# Side-chain substitutions in a minibinder against a DUF1496 protein

The target, a DUF1496 domain-containing protein from Mesorhizobium: MAETCSVYRQRPIARIGRYAIPFAMAAVFAAAVFAQEVPNGFRSPTGNIQCLFFDASSVRCNIAAVSNPLTQRPADCELEWGHDYGVGANSREGERLCVGDTIAGSYPVLHYGESAGYGAVICRSARKGVTCVNRMGAGFELSRSLQRIF

The starting design, a 92-residue minibinder: MSIKEYVLEVLKYLKKNKVKLNAEIIDNNGEIVIVIEFSEEIKKFLKDRFPEYEELDAIIGKDYLEYYAKVNGEEYGGEIKLTEEEVKKLLQ

The predicted pose of the binder on its target:
Amino acid sequence: MAETCSVYRQRPIARIGRYAIPFAMAAVFAAAVFAQEVPNGFRSPTGNIQCLFFDASSVRCNIAAVSNPLTQRPADCELEWGHDYGVGANSREGERLCVGDTIAGSYPVLHYGESAGYGAVICRSARKGVTCVNRMGAGFELSRSLQRIF
Amino acid sequence: MSIKEYVLEVLKYLKKNKVKLNAEIIDNNGEIVIVIEFSEEIKKFLKDRFPEYEELDAIIGKDYLEYYAKVNGEEYGGEIKLTEEEVKKLLQ
Repeated sequence: MAETCSVYRQRPIARIGRYAIPFAMAAVFAAAVFAQEVPNGFRSPTGNIQCLFFDASSVRCNIAAVSNPLTQRPADCELEWGHDYGVGANSREGERLCVGDTIAGSYPVLHYGESAGYGAVICRSARKGVTCVNRMGAGFELSRSLQRIF
Repeated sequence: MSIKEYVLEVLKYLKKNKVKLNAEIIDNNGEIVIVIEFSEEIKKFLKDRFPEYEELDAIIGKDYLEYYAKVNGEEYGGEIKLTEEEVKKLLQ
């Protein structure tokens, strides 16, 4: 099944230490970075950003609400513009997408500070927003007030 | 009661009882937003009135509130549109 992706959950050691379980903490520490099967995508905690992983280790994200002006629609885009972003495993830059469909769905939450990966692409959730990067260093950063590719 | 009404009811209850919130001001690329994290102390305070509320995060901008809420094990996310005046009242 090539449709599964991995979620890497890293928790501060101080949280585990506050429960005063040293040997269980060692076992939990070993399991603190493990892959979790997810349904091909995730959403930011507020749901403003939703991301879907595709074959060939690529990711597409949508951001619903933005507070900044959108980039200018290209002359050859007759579909929706300004809200969808993508990057693939071998991309040298993230991409602004012209889309005629939606990736909206019922995705598990990627909590602030957590990451989700699929092959060569990894995304990180933060209160400011979501950043997705491939192994080439290319990707995009999405927040309510800034959407940029790199 | 919708989840949006529930979130507002919790926030109004906290304000009415003058509960101190951990609020962090963040410059999000030129937009000033207020991030509110709910501590274990706040959760304990809410227990009698809102026992089903487990987690709440809020991001408050000029005319909106984005939330994450966990209620009876279910995770919710959304946005509440507010006027600038309503935001000011919420933060006072």

The target site combines strand residues Arg43, Ser143 and Leu146 with loops carrying Pro45, Thr46, Asn48, Ala65, Ser67, Val109, His111, Tyr112, Arg127, Lys128, Arg144 and Ser145. The binder meets it mainly with its strands.

All structures and outcomes here are computed, with none measured in an experiment. Each variant is built on and compared with the baseline, the best design so far.

## Tyr64Ser

Binder Tyr64, on strand 4, rests against target Arg144. What happens when it shrinks to serine?

Prediction: Computed binding goes down. Ser64 hardly reaches Arg144, and binder Glu66 loses its hydrogen bond to target Thr46. The ring probably gives the arginine a surface that serine cannot.

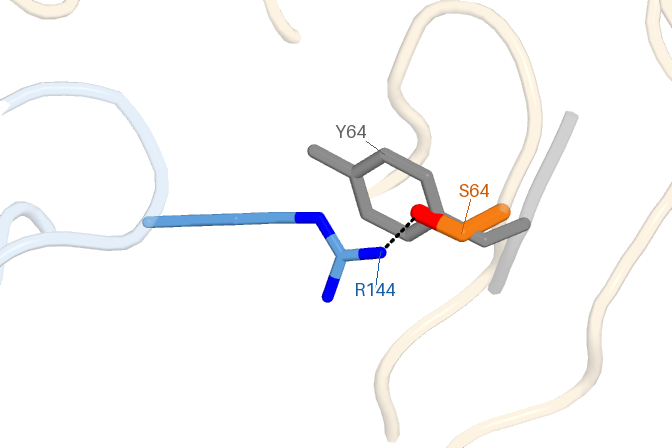
Tyr64Ser beside target Arg144, with the old side chain gray, the new one orange and target residues blue. Dashes in these pictures mark polar contacts in a single prediction; the description keeps to bonds found in a majority of the models.

## Tyr68Glu

Binder Tyr68, also on strand 4, lies against target Pro45, Val109 and His111. How does glutamate fare here?

Prediction: The substitution is computed to be strongly unfavorable, and the binder cannot be placed reliably. A charged group likely makes a poor partner for this largely nonpolar patch.

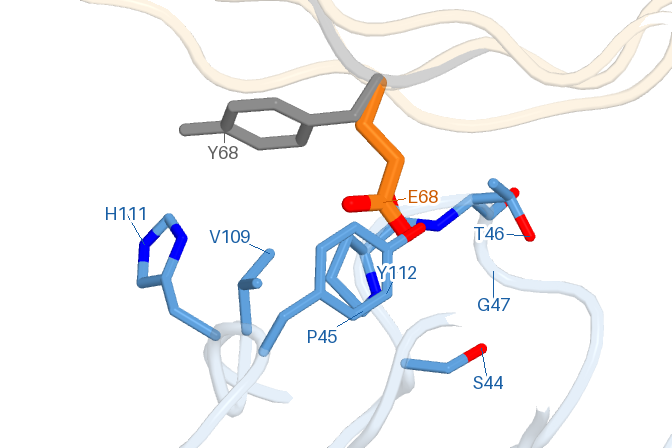
Tyr68Glu laid onto the baseline pose, with target residues including Pro45, Val109 and His111.

## Tyr68Val

What if the same ring, which spans target Pro45, Val109 and His111, gives way to nonpolar valine?

Prediction: This variant scores far below the baseline. Val68 touches target Pro45 and Thr46 but misses Val109 and His111, and binder Asn28, Glu66 and Glu75 lose contacts too. Nonpolar character seems insufficient without the ring's reach.

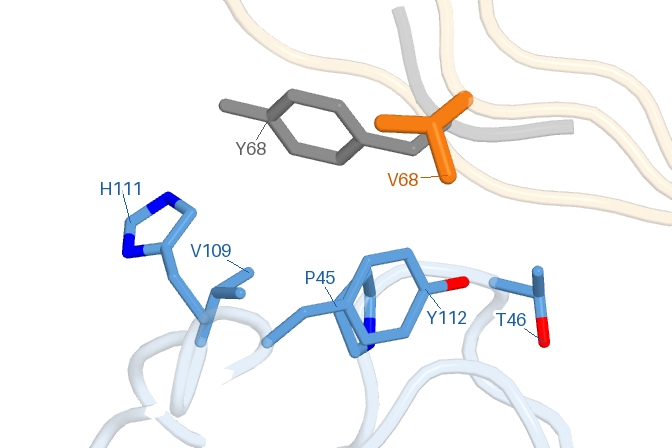
Tyr68Val with target Pro45, Thr46, Val109, His111 and Tyr112.

## Glu31His

On strand 2, binder Glu31 hydrogen-bonds to target Ser67. What does histidine do in its place?

Prediction: The change is predicted to be neutral, so Glu31 stays. His31 gives up that bond and leans on target Ser145, while binder Asn28 loses its packing against target Lys128. Another polar side chain apparently serves about as well.

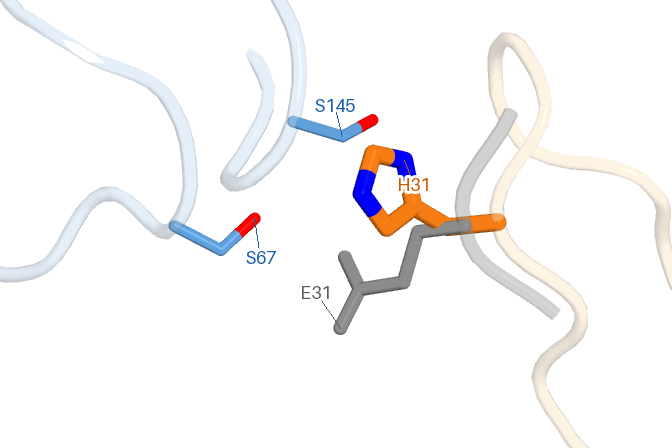
Glu31His with target Ser67 and Ser145.

## Tyr67Arg

Binder Tyr67, on strand 4, only grazes target Pro45 and Thr46. What follows from making it arginine?

Prediction: Computed binding goes down sharply, and no dependable complex emerges. Such faint contacts do not explain the drop. The tyrosine may support the binder's own fold, or the added charge may suit this arginine-rich site poorly.

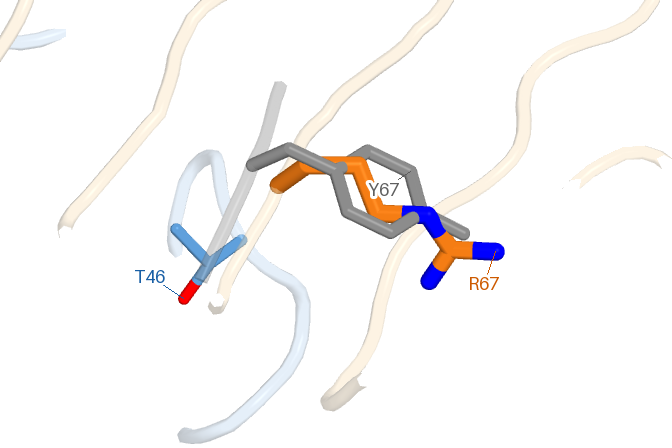
Tyr67Arg near target Thr46.

## Glu66Gln

Binder Glu66, on strand 4, packs against and hydrogen-bonds to target Thr46, and forms a salt bridge with Arg144. What is the effect of uncharged glutamine?

Prediction: The variant scores level with the baseline, which is retained. Gln66 keeps only the packing against Thr46, suggesting that the charge is dispensable if shape and polarity are preserved.

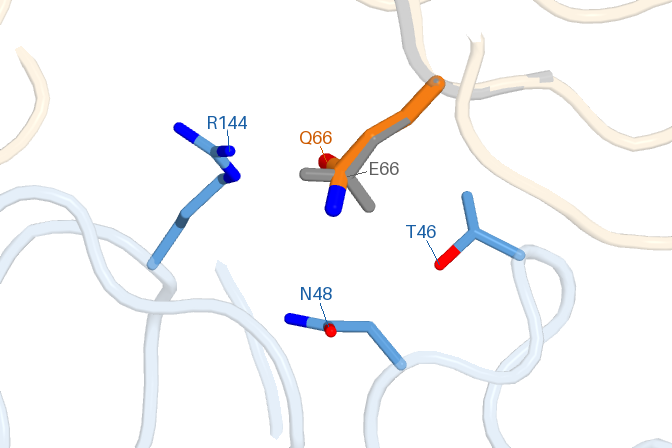
Glu66Gln with target Thr46, Asn48 and Arg144, the baseline binder laid onto the new pose.

## Glu66Thr

Threonine is polar too, but short and branched. How does it compare with the glutamate bridging target Thr46 and Arg144?

Prediction: It is expected to hurt. Thr66 keeps only the Thr46 packing, while binder Glu37 and Glu75 stop packing against target Arg127 and Val109, respectively. Since glutamine is tolerated without the salt bridge, length or branching is the likelier cause.

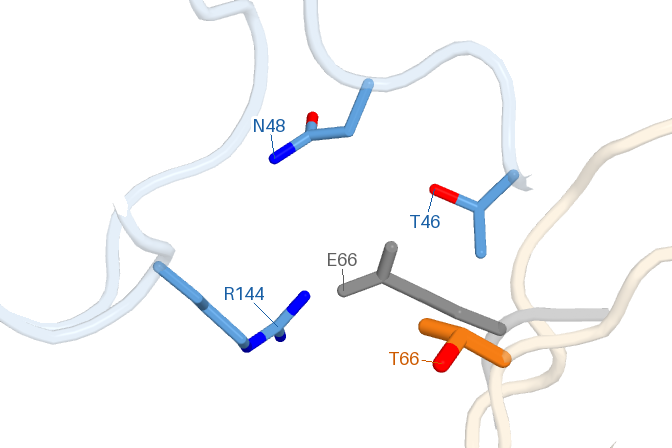
Glu66Thr with target Thr46, Asn48 and Arg144.

## Glu66Ile

And what if nonpolar isoleucine takes over from binder Glu66, between target Thr46 and Arg144?

Prediction: The substitution is predicted to be highly deleterious, leaving the binder's position uncertain. Isoleucine branches near the backbone like threonine and has no polar group, which probably compounds the mismatch.

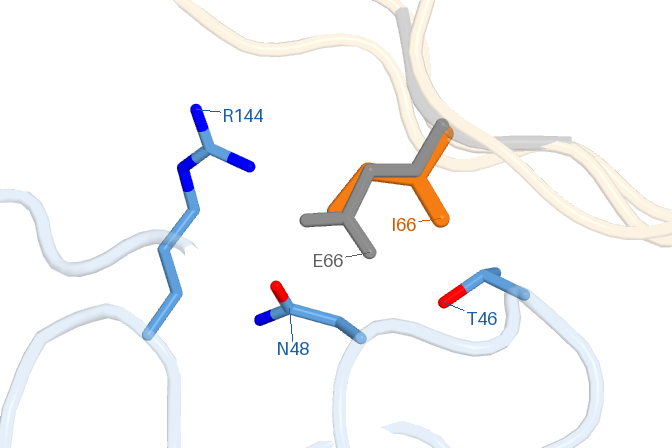
Glu66Ile laid onto the baseline pose, with target Thr46, Asn48 and Arg144.

## Asn28Tyr

Binder Asn28, on strand 1, touches target Lys128 and hydrogen-bonds to Ser145 through both backbone and side chain. What does tyrosine bring?

Prediction: Computed binding is essentially unchanged, and the baseline stands. Tyr28 keeps the backbone bond and lies against target Arg127 and Lys128. That added packing may offset losing the side-chain bond and binder Glu66's bond to target Thr46.

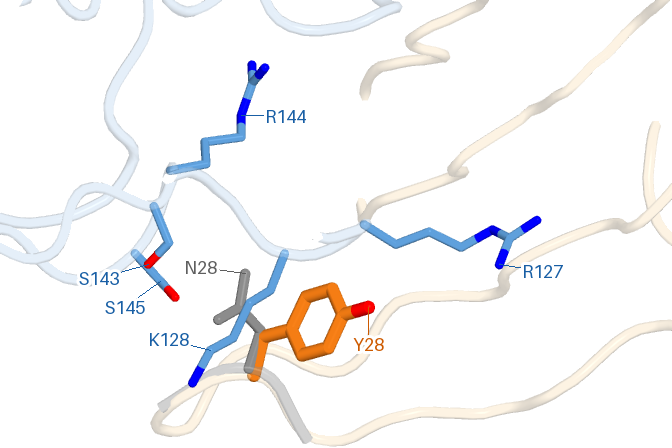
Asn28Tyr with target Arg127, Lys128, Ser143, Arg144 and Ser145.

## Glu37Asp

Binder Glu37, on strand 2, packs along target Arg127 and forms a salt bridge with it. What comes of shortening the acid?

Prediction: The effect is computed to be neutral, and Glu37 remains. Asp37 only brushes Arg127. Binder Asp57 also pairs with that arginine in the baseline, which may make this bridge expendable.

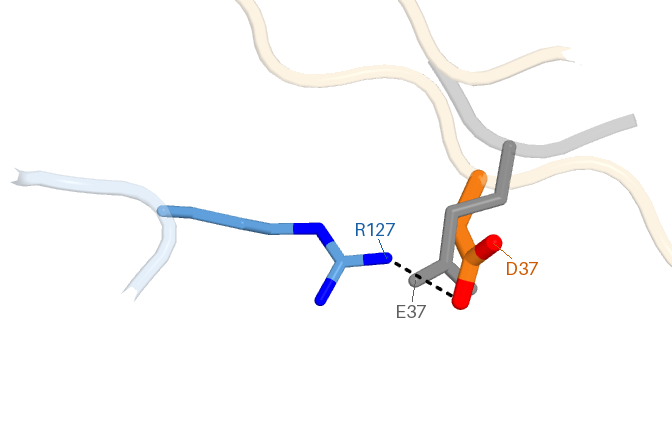
Glu37Asp beside target Arg127.

## Tyr76Asp

On strand 5, binder Tyr76 makes only glancing contact with target Pro45. How does aspartate perform?

Prediction: The variant scores below the baseline. Asp76 skims target Arg43 and Pro45 without forming a salt bridge, and binder Glu66 loses its bond to target Thr46. These contacts explain little, though aspartate's low preference for strands may contribute.

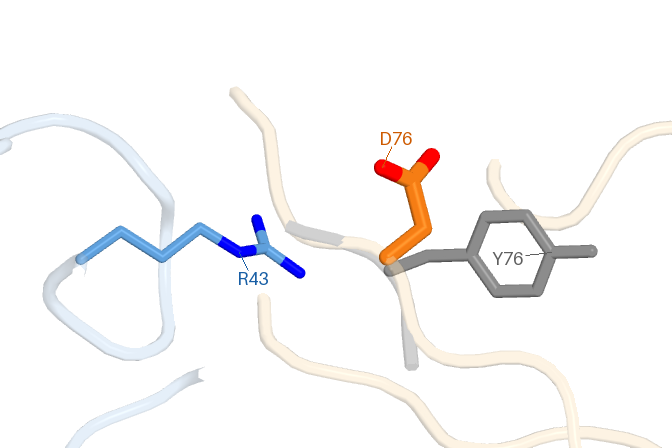
Tyr76Asp near target Arg43.

## Asn28Asp

Binder Asn28 contacts target Lys128 and Ser145. What happens with aspartate, similar in size but negatively charged?

Prediction: Computed binding goes up, and this variant becomes the baseline. Asp28 hydrogen-bonds to target Ser143 and the backbone of Ser145, and packs against Ser145. Binder Asn29 and Glu31 also gain hydrogen bonds to Ser145, although binder Glu37 stops packing along target Arg127. The compact carboxylate probably organizes a better polar network around the serines.

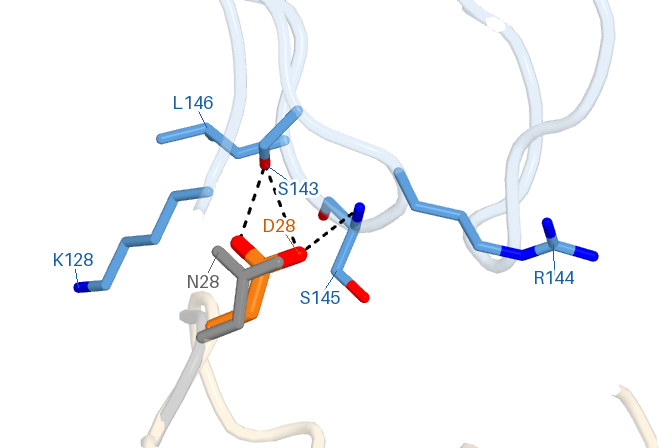
Asn28Asp with target Lys128, Ser143, Arg144, Ser145 and Leu146.

## Asp57Lys

With Asp28 in place, binder Asp57 on strand 3 forms a salt bridge with target Arg127. What does reversing its charge do?

Prediction: The reversal is predicted to be beneficial and joins Asp28 in the baseline. Lys57 hydrogen-bonds to target His111 and rests against Tyr112. Binder Glu24 now pairs with target Arg127 and binder Glu66 touches target Asn48, while binder Glu75 loses contacts with target Arg43 and Val109. Lysine's length likely lets it reach new partners while other acids look after Arg127.

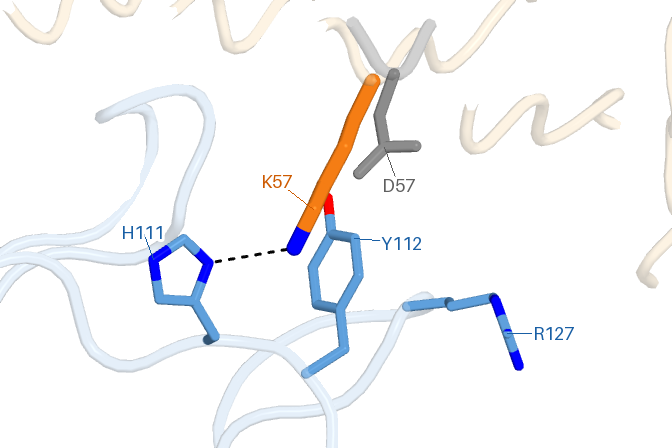
Asp57Lys with target His111, Tyr112 and Arg127.

## Tyr64Phe

Binder Tyr64 still lies against target Arg144. What is the result of removing just its hydroxyl?

Prediction: The change is expected neither to help nor to hurt, so Tyr64 is kept. Phe64 preserves the packing, and binder Asp28 gains a backbone hydrogen bond to target Ser145. Together with the serine variant, this suggests that the ring is what counts.

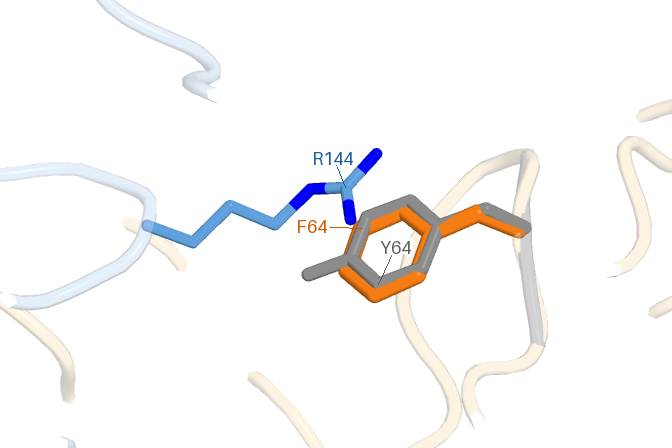
Tyr64Phe beside target Arg144, the baseline binder laid onto the new pose.

## Glu31Leu

Binder Glu31 now hydrogen-bonds to target Ser67 and Ser145. How does leucine fit there?

Prediction: It is computed to be very unfavorable. Leu31 packs against target Arg144 and Ser145 but loses the glutamate's bonds, and binder Asp28's added bonds to Ser145 do not compensate. Histidine was tolerated on the earlier baseline, so the position seems to need polarity more than charge.

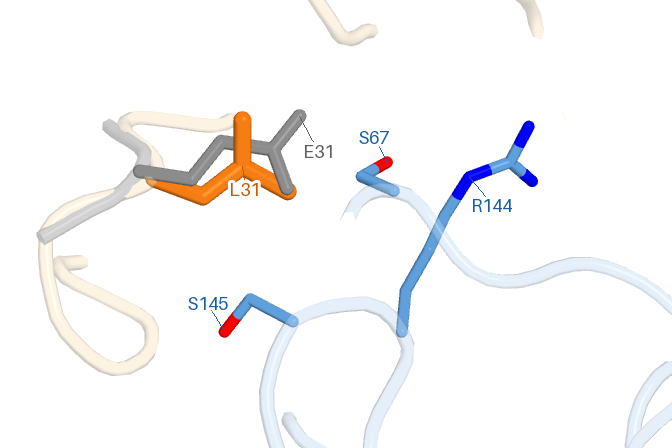
Glu31Leu with target Ser67, Arg144 and Ser145.

## Glu66Tyr

Binder Glu66 now touches target Asn48 as well as bonding to Thr46 and Arg144. What does an aromatic ring do here?

Prediction: Computed binding goes down steeply, with no trustworthy placement of the binder. The rigid ring may crowd a space that suits slender, flexible glutamate or glutamine.

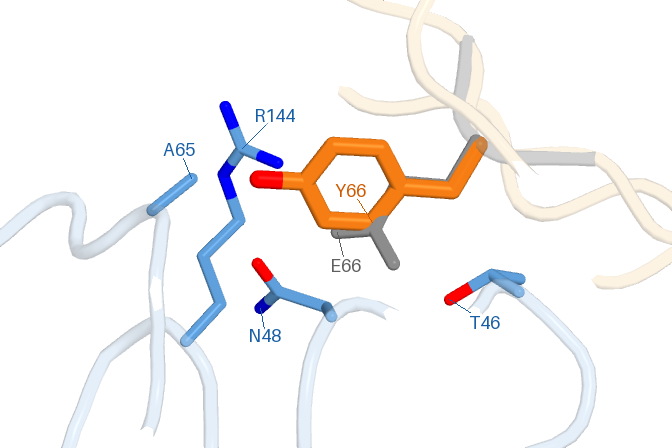
Glu66Tyr laid onto the baseline pose, with target Thr46, Asn48, Ala65 and Arg144.

## What the target wants from a binder

The best design is Asn28Asp + Asp57Lys, which scores above the starting design and has a confidently predicted interface.

Its sequence: MSIKEYVLEVLKYLKKNKVKLNAEIIDDNGEIVIVIEFSEEIKKFLKDRFPEYEELKAIIGKDYLEYYAKVNGEEYGGEIKLTEEEVKKLLQ

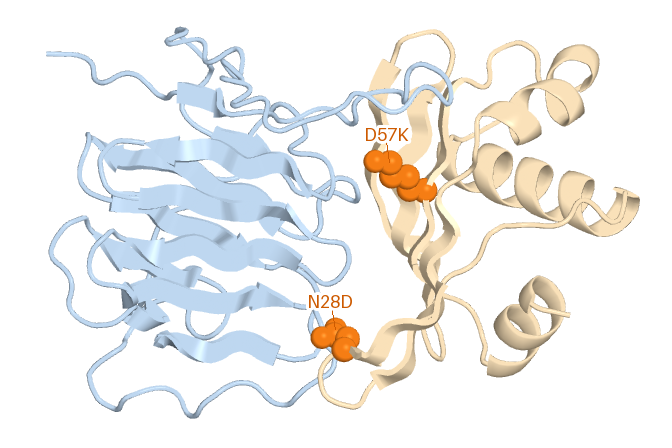
The whole final complex, with the target pale blue, the binder pale orange and the substituted side chains, Asp28 and Lys57, as orange spheres.

The predictions favor aromatic rings at binder position 68, covering target Pro45, Val109 and His111, and at position 64, where tyrosine or phenylalanine can lie against target Arg144. Between them, position 66 does best with a long, unbranched polar side chain, glutamate or glutamine, against target Thr46.

Around target Ser143 and Ser145, they favor aspartate at binder position 28 and a polar residue at 31. Lysine is preferred to aspartate at binder position 57, reaching target His111 and Tyr112 while binder Glu24 and Glu37 pair with target Arg127. The backbone bonds of binder Asp27 and Gly78 to target Lys128 and Thr46, and binder Glu79's salt bridge to target Arg144, also span the modelled interface, though no variant tests those positions.

The predictions argue against giving up the rings at binder positions 64 and 68, placing branched or bulky residues at 66, or putting leucine at 31. They also disfavor swapping binder Tyr67 for arginine or Tyr76 for aspartate, however little those tyrosines touch the target.